Nanobody variants against a bacterial 3-hydroxyacyl-CoA dehydrogenase

The target was a bacterial 3-hydroxyacyl-CoA dehydrogenase. Its site was a surface of loops and helices that mixes hydrophobic side chains with lysines and arginines. All structures and effects described here came from computational prediction, and none was measured.

Target sequence: MKLQDKSVLITGAGSGLGFETCKILAAAGARVAGFDRDADALAGLAERIGTPLFTHALDVTDEEAVRLAVDRACEEFGAVHAVINCAGVGDAAKTVSRGEVFPSEVWHKVISINLTGTFNMVKYGALAMMRNEPDVETGERGVIVNTSSGAAKHGQMGQAAYAASKAGVLGLTLPVARDLAGDSIRVVAISPGLFDTAMVAGLPDKVRDALVQKMILFPNRMGTGAEFGALVQHIIENSYLNATSIDLDAGARMTNR

Starting nanobody, the first reference: QVQLQESGGGLVQAGGSLRLSCATSTHIDNLAVVAWFRQAPGKEREFVAVLKFSGDYTDYANSVKNRFTISRDNAKNTVYLQMNSLKPEDTAVYYCAAIVVLFDAESSEKLFNWGQGTQVTVSS

Co-folded model of the target and the binder:
């Protein structure tokens, strides 16, 4: 669907790829709702982007809060046309280290945010999209874009929980797309490689080069927030993309660590 | 969170040597990258050296190339900065910093964990 004047919900909006996606889609004329658990990051978001947007503090693992936040965005915009799930955490631990097993609280945290939280947004976002009239040009009611990772297939040491959560996001893609096909709602995942977010952008070039050394084919650098946001915009606007995942990683193959 | 502690700073004459240590609270094997930075009074913090543990990749700022060497001791969970042929311009507080996870592009967690710094003073 054409993105202009469409209502887009973005999780993880306070930092990283979620922030960059807010910036790109707002500049393209979307009505953006930014969600993040960090209320302080949200408070400065409109100024950092250079345009007003709706914000709402949200823990995606809180299903009732997700329902209420989606309802708030519907009240603000009149509809929900896209959900972009960028909220995630990468807490790591080895399976066993110095005679101690992987901490269960790390497992539950990562699974609940990356996988359960994504699915909470999927089901309440889809419920809101089902109320939409089909787009006059494409016939679609909405699109859901989830963030997986290259780690889902090529995870490094210490990433058991992260890799499992992101593989679960890949795994839900086709079943959810099948469930929603009769409602004209698309589901697509992005598997990003290593991205140069605002936090990484302050690193010296030689530190960034060291991070990517021997892992990336071409271009031999981190991806940019603009490159991620451009793919998200393309997924929204190219209605033939459905029930699939797209690697955005410059051919990255991760080393053991 | 990973905690880092620098040590080994001090006063040294120009042309002398020092070895800085960065002790980590976790196994070095859990880290992706350790880097050294320095900050002279009234100046911005600048890059000195980086070690990526996978493949033992190292790189250096041009101003310290061939004089400084970054290395590690896995048994001690420690990264070192060997500083040779020291110059007065090397006078600064030296910080180590670590990166834990590589595939966390959408994470809200901080990328670097920083140490508290150690003073190096090179007298002419």
């Amino acid at each position: 669907m054409k993105l202009q004047d469409k209502s887009v919900l973005i999780t993880g909006a306070g930092s990283g790829l979620g922030f960059e996606t807010c910036k790109i889609l707002a500049a393209a004329g979307a009505r953006v709702a930014g969600f993040d658990r960090d209320a302080d990051a949200l408070a400065g978001l409109a100024e950092r982007i250079g345009t007003p947007l709706f914000t709402h503090a949200l823990d995606v693992t809180d299903e009732e809060a997700v329902r209420l936040a989606v309802d708030r965005a519907c009240e603000e915009f009149g509809a929900v046309h896209a959900v972009i799930n960028c909220a995630g955490v990468g807490d790591a631990a080895k399976t066993v280290s110095r005679g101690e097993v992987f901490p269960s609280e790390v497992w539950h945290k990562v699974i609940s945010i990356n996988l359960t939280g994504t699915f909470n947004m999927v089901k309440y976002g889809a419920l809101a999209m089902m109320r939409n009239e089909p787009d006059v040009e494409t016939g679609e009611r909405g699109v859901i874009v989830n963030t997986s990772s290259g780690a889902a297939k090529h995870g490094q040491m210490g990433q058991a929980a992260y890799a499992a959560s992101k593989a679960g996001v890949l795994g839900l893609t086709l079943p959810v797309a099948r469930d929603l096909a009769g409602d004209s709602i698309r589901v697509v995942a992005i598997s990003p490689g290593l991205f140069d977010t605002a936090m990484v952008a302050g690193l010296p070039d030689k530190v960034r080069d060291a991070l990517v050394q021997k892992m990336i084919l071409f271009p031999n650098r981190m991806g940019t927030g603009a490159e991620f946001g451009a793919l998200v915009q393309h997924i929204i606007e190219n209605s033939y993309l459905n029930a699939t995942s797209i690697d955005l990683d410059a051919g990255a193959r991760m080393t053991n660590r | 969170q990973v905690q880092l502690q620098e040590s080994g700073g001090g006063l040294v004459q120009a042309g002398g040597s020092l070895r800085l240590s960065c002790a980590t609270s976790t196994h070095i094997d859990n880290l992706a990258v350790v880097a050294w930075f320095r900050q002279a009074p009234g100046k911005e913090r600048e890059f000195v050296a980086v070690l990526k543990f996978s493949g033992d990749y190292t790189d250096y700022a041009n101003s310290v190339k061939n004089r400084f060497t970054i290395s590690r001791d896995n048994a001690k969970n420690t990264v070192y900065l060997q500083m040779n042929s020291l110059k007065p311009e090397d006078t600064a507080v030296y910080y180590c910093a670590a990166i834990v996870v590589l595939f966390d592009a959408e994470s809200s967690e901080k990328l670097f964990n920083w140490g508290q710094g150690t003073q190096v003073t090179v007298s002419s």

Residues were numbered sequentially along each chain, without an antibody scheme. Mutations always refer to the binder.

L102P, in CDR3, ranked better and became the reference. The leucine had only grazed target Q156 and L194, whereas proline packed against target A92, Q156, G158 and Q159. Binder F103 left target G150, A151 and Y162 and reached L211. Proline restricts the backbone, so it may have held the loop in a shape that fitted this surface.

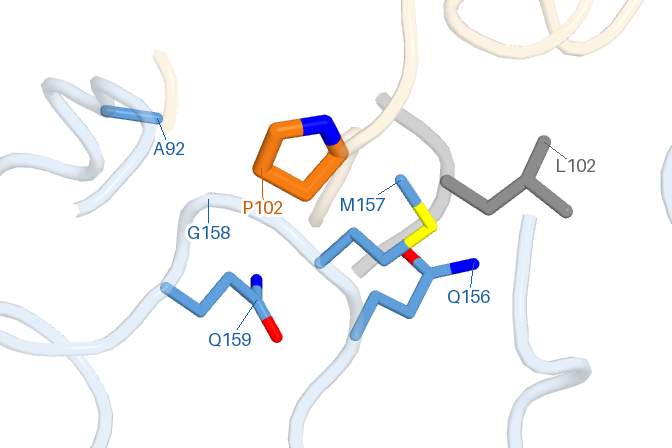
L102P near target A92, Q156, G158 and Q159, with the old side chain overlaid in gray, the new one in orange and target residues in blue. Only one of the repeated predictions is pictured each time, with dashes for its possible hydrogen bonds; only those that persist from model to model count as bonds in the text.

D59Q, in CDR2, was predicted to impair binding severely and was dropped. Aspartate had formed a salt bridge with target K206, which neutral glutamine hardly reached. The pose shifted, and binder F37 came off target P204. The charge pair probably helped anchor this side of the nanobody.

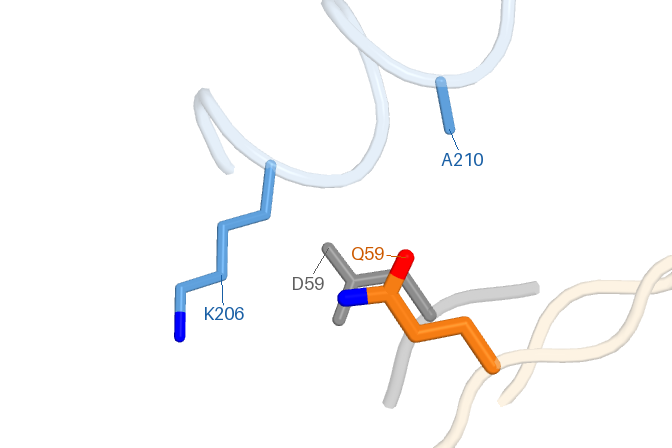
D59Q beside target K206 and A210.

With F112M, in CDR3, predicted affinity rose, and the variant became the reference. Methionine kept the contact with target L203 but gave up V207, while binder F103 gained packing on target M215 and M254. A flexible side chain may have let the loop settle better, with the benefit arising elsewhere along it.

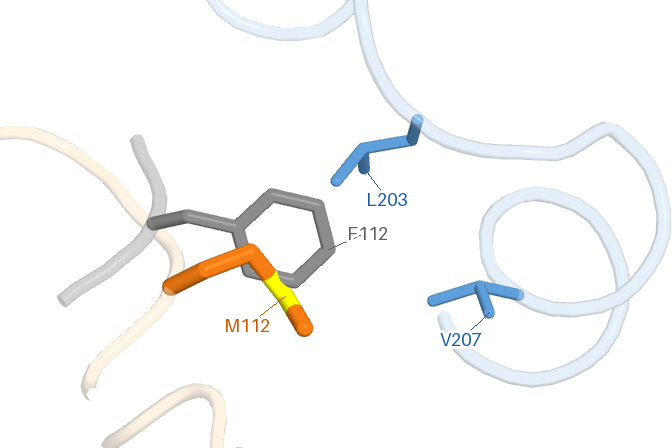
F112M beside target L203 and V207.

V33G in CDR1, with F103Y, A105T and S108F in CDR3, ranked far worse and was discarded. Glycine lost the valine's contact with target L211. Tyrosine left target L211 and M215 and hydrogen-bonded to A252 and R253. T105 bonded to the target backbone, and F108 found target V200 and L211. These gains came in a shifted pose and evidently did not offset the disruption, though no single mutation could be blamed.

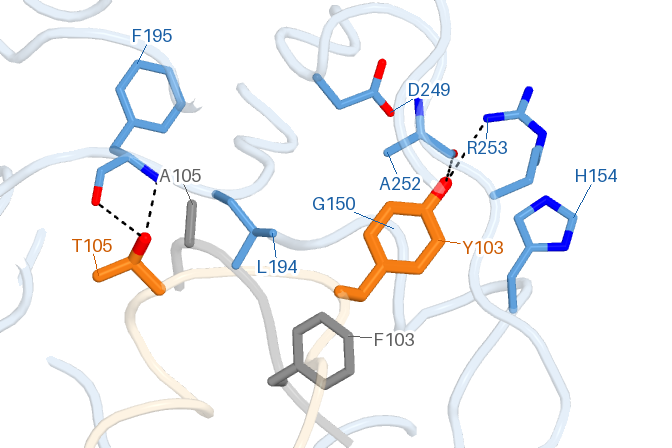
F103Y and A105T, with the old binder overlaid, near target G150, F195, A252 and R253.

V33L in CDR1 and K110P in CDR3 were together predicted to be beneficial, giving a new reference. Leucine extended the valine's contact with target L211 to V207 and A210, as suits a longer side chain facing a hydrophobic helix. Position 110 went from no stable contact to brushing target M199. The contacts pointed toward leucine, but its effect was not isolated.

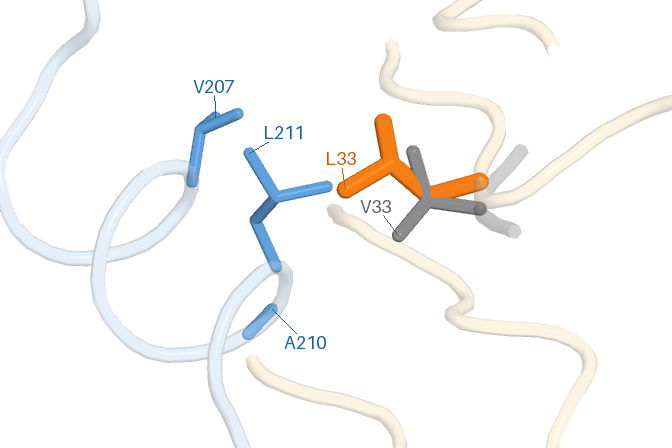
V33L against target V207, A210 and L211.

D29S in CDR1 with A105P in CDR3 was predicted to be harmful and was not kept. Serine replaced the salt bridge to target R257 with a backbone hydrogen bond. Proline kept the alanine's contact with target Y162 but lost G90, and binder V101 and F103 both left target Q156. Either the missing charge or a distorted loop could have been responsible.

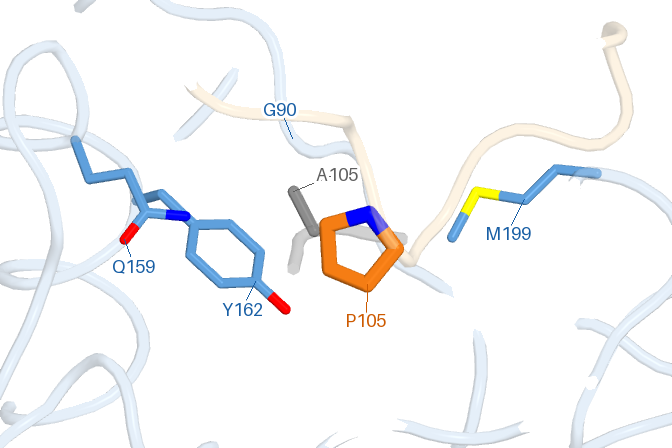
A105P near target G90, Q159, Y162 and M199.

F103M, in CDR3, ranked far worse, leaving the reference unchanged. Phenylalanine had packed against target Q156, L194, L211, M215 and M254, and its backbone had hydrogen-bonded to Q156. Methionine retained only L194. Hydrophobicity alone was apparently insufficient, and the broad, rigid ring seemed necessary to span this pocket.

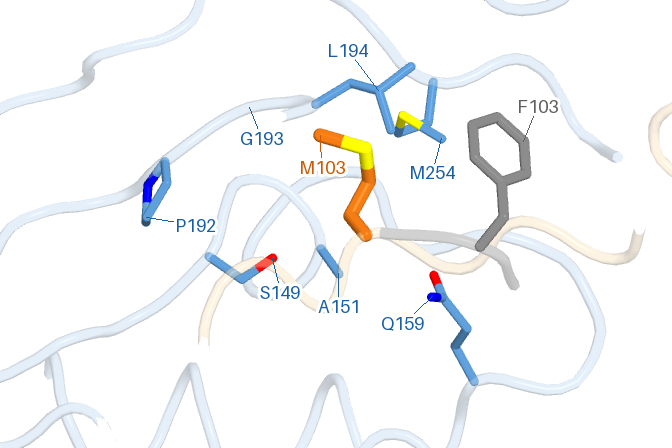
F103M, with the old binder overlaid, near target A151, L194 and M254.

Predicted affinity fell sharply with P102S and L111S, both in CDR3, and the pair was dropped. S102 traded the proline's packing for hydrogen bonds to target Q156 and R257. S111 lost the leucine's packing on target M199 and V200, along with its backbone bond to M199. The new polar contacts appeared to be a poor exchange for nonpolar packing.

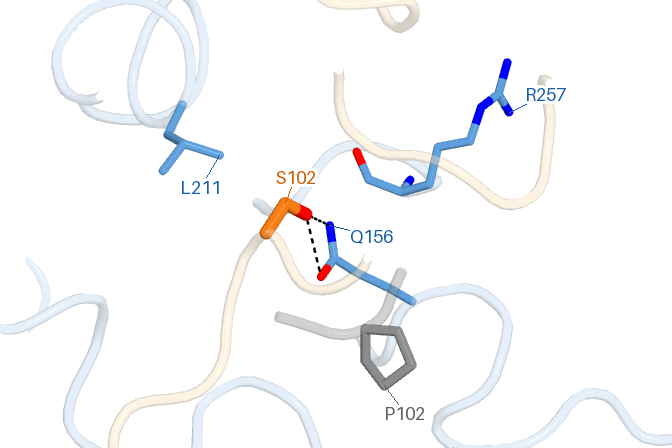
P102S, with the old binder overlaid, near target Q156, L211 and R257.

E106D, in CDR3, was predicted to be deleterious and was not retained. Aspartate preserved the salt bridge with target K166 and hydrogen-bonded to Y162, but the backbone bond to target G90 disappeared. Binder V101 and P102 also lost packing. Reaching the lysine with a shorter side chain may have pulled the loop out of place.

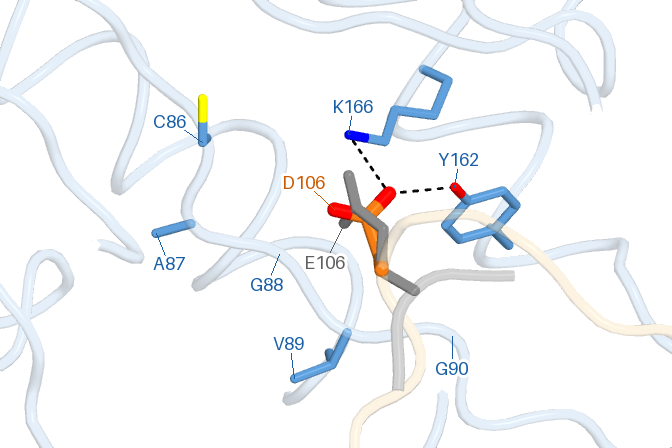
E106D near target G88, G90, Y162 and K166.

F53H in CDR2, with P102E, D104A and P110F in CDR3, ranked far below the reference and was discarded. H53 packed on target R257, and F110 on target M199, V200 and L203. However, E102 held none of the proline's contacts, and A104 exchanged a hydrogen bond to target Q159 and packing on L194 and M254 for contact with Y162. The pose moved, and the individual effects could not be separated.

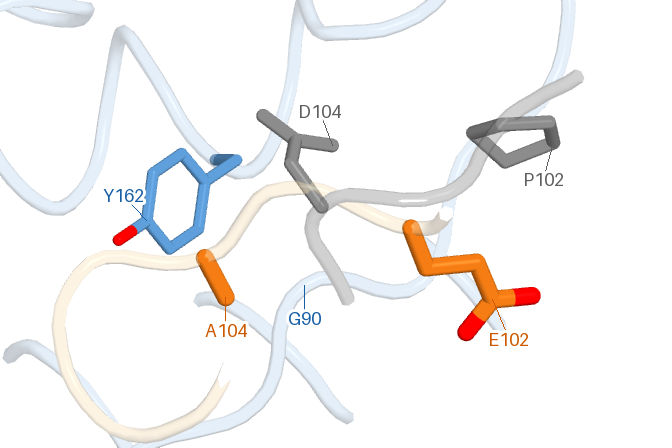
D104A and P102E, with the old binder overlaid, near target G90 and Y162.

The combination of D29N, F53M, I99L and P102A, spread over the CDRs, was predicted to impair binding greatly and was set aside. N29 lost the salt bridge to target R257, which M53, like the phenylalanine, only skimmed. L99 kept target L211 but lost L203, A102 made only faint contact, and the pose shifted. Every replacement of P102 so far had ranked far worse, although always alongside other mutations.

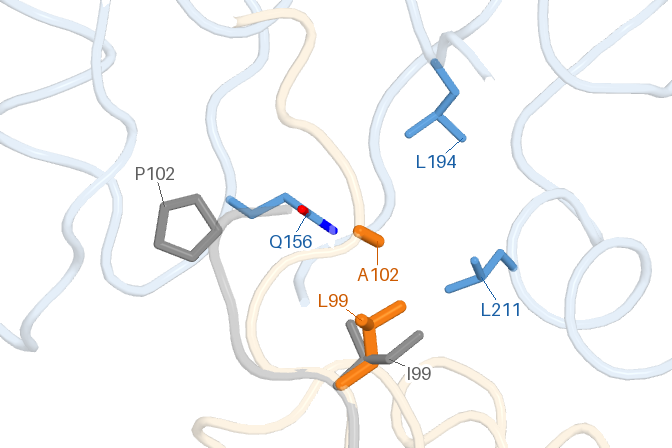
P102A and I99L, with the old binder overlaid, near target Q156, L194 and L211.

D29V in CDR1 with V101F in CDR3 ranked worse, so the reference stayed. V29 still touched target R257 but could not pair with its charge. F101 reached the same target residues as valine had, Q156, M157 and R257, while its neighbors P102 and F103 lost contacts with Q156. The ring gained no new partner and may have crowded the loop.

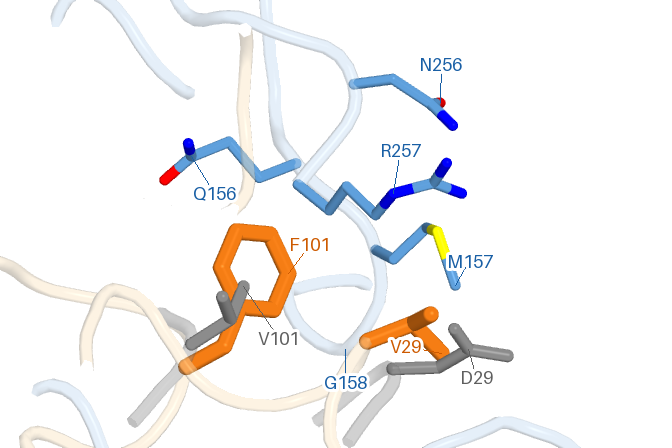
V101F and D29V near target Q156, M157 and R257.

N30D in CDR1, K52R and Y57L in CDR2, and E109K in CDR3 were jointly predicted to improve binding and were carried forward. D30 turned a hydrogen bond with target K94 into salt bridges with K94 and R98. R52 hydrogen-bonded to the target backbone at A210, L211 and R257, where lysine had reached L211 and Q213. Arginine's branched head suits such scattered carbonyls. L57 kept target Q213 but lost A210, and position 109 remained peripheral. D30 and R52 were plausible sources of the gain, though neither was tested alone.

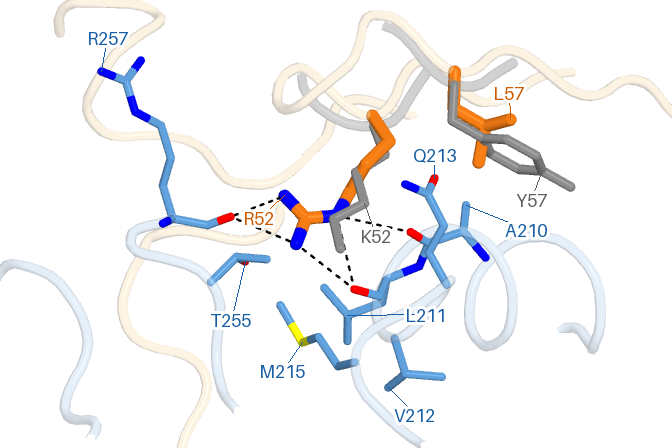
K52R and Y57L near target A210, L211, Q213 and R257.

E106D, applied to this new reference, ranked worse and was dropped. The interactions with target Y162 and K166 survived, but the backbone bond to G90 was again lost. Binder L111 also lost its bond to target M199 and its packing on V200. The repeat suggested that the glutamate's length mattered even when the charge was preserved.

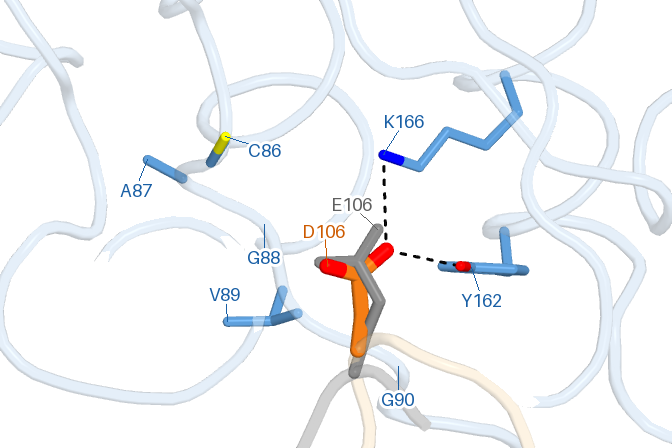
E106D near target V89, G90, Y162 and K166.

With D104A and M112L, both in CDR3, predicted affinity fell, and neither was kept. The aspartate had made only light contact in this reference, and alanine packed on target Y162. Leucine touched target L203 as methionine had. These local changes did not explain the result, but binder F103 lost target Q156 and M215, hinting at a loop rearrangement.

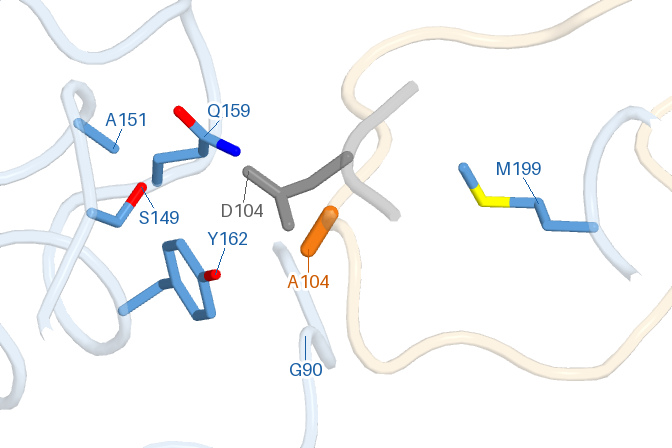
D104A near target S149, A151, Q159 and Y162.

D29S with V34M, both in CDR1, was predicted to be strongly deleterious and was discarded. Serine gave up the salt bridge with target R257, and binder R52 lost its bond to that residue's backbone. Position 34 had no stable target contact before or after, so any effect there was presumably indirect.

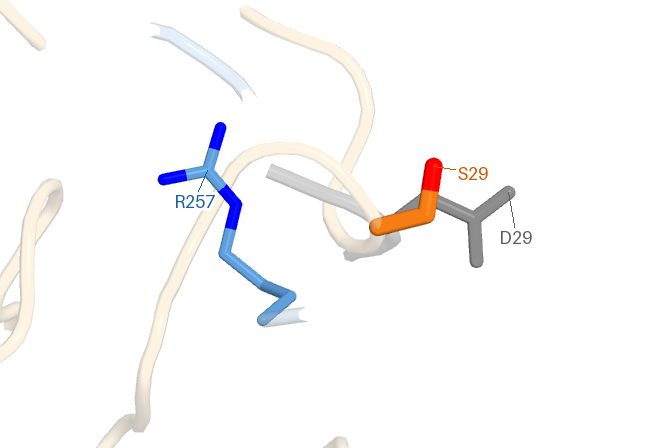
D29S beside target R257.

The best design overall was the reference containing N30D, V33L, K52R, Y57L, L102P, E109K, K110P and F112M. It ranked far better than the start, and its interface was predicted with confidence.

Final sequence: QVQLQESGGGLVQAGGSLRLSCATSTHIDDLALVAWFRQAPGKEREFVAVLRFSGDLTDYANSVKNRFTISRDNAKNTVYLQMNSLKPEDTAVYYCAAIVVPFDAESSKPLMNWGQGTQVTVSS

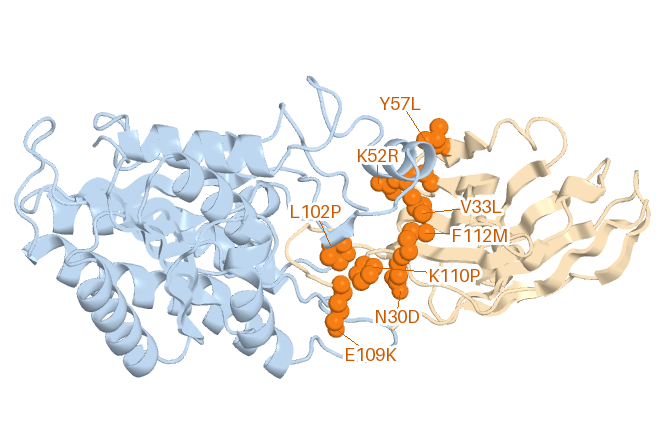
The final complex, with the target in pale blue, the binder in pale orange and side chains that differ from the start as orange spheres.

The predictions favored a well-seated CDR3. This meant proline at 102 against target A92, Q156 and Q159, phenylalanine at 103 against target L211, M215 and M254, and glutamate at 106 reaching target K166 while its backbone bonded to G90. Binder L33, F37, F47, I99, L111 and M112 supplied nonpolar cover for the target stretch from M199 to L211. Acidic side chains were favored opposite the target's basic ones, with binder D59 facing K206, D29 facing R257, and D30 facing K94 and R98. Arginine at 52 provided hydrogen bonds to the target backbone.

The predictions argued most directly against neutralizing D59, shortening E106 or replacing the F103 ring with methionine. Combined mutations gave weaker grounds for avoiding loss of the D29 charge, replacement of P102, a polar residue at 111 or extra bulk at 101. New contacts generally did not help when they came at the cost of the pose or of CDR3 packing around target Q156.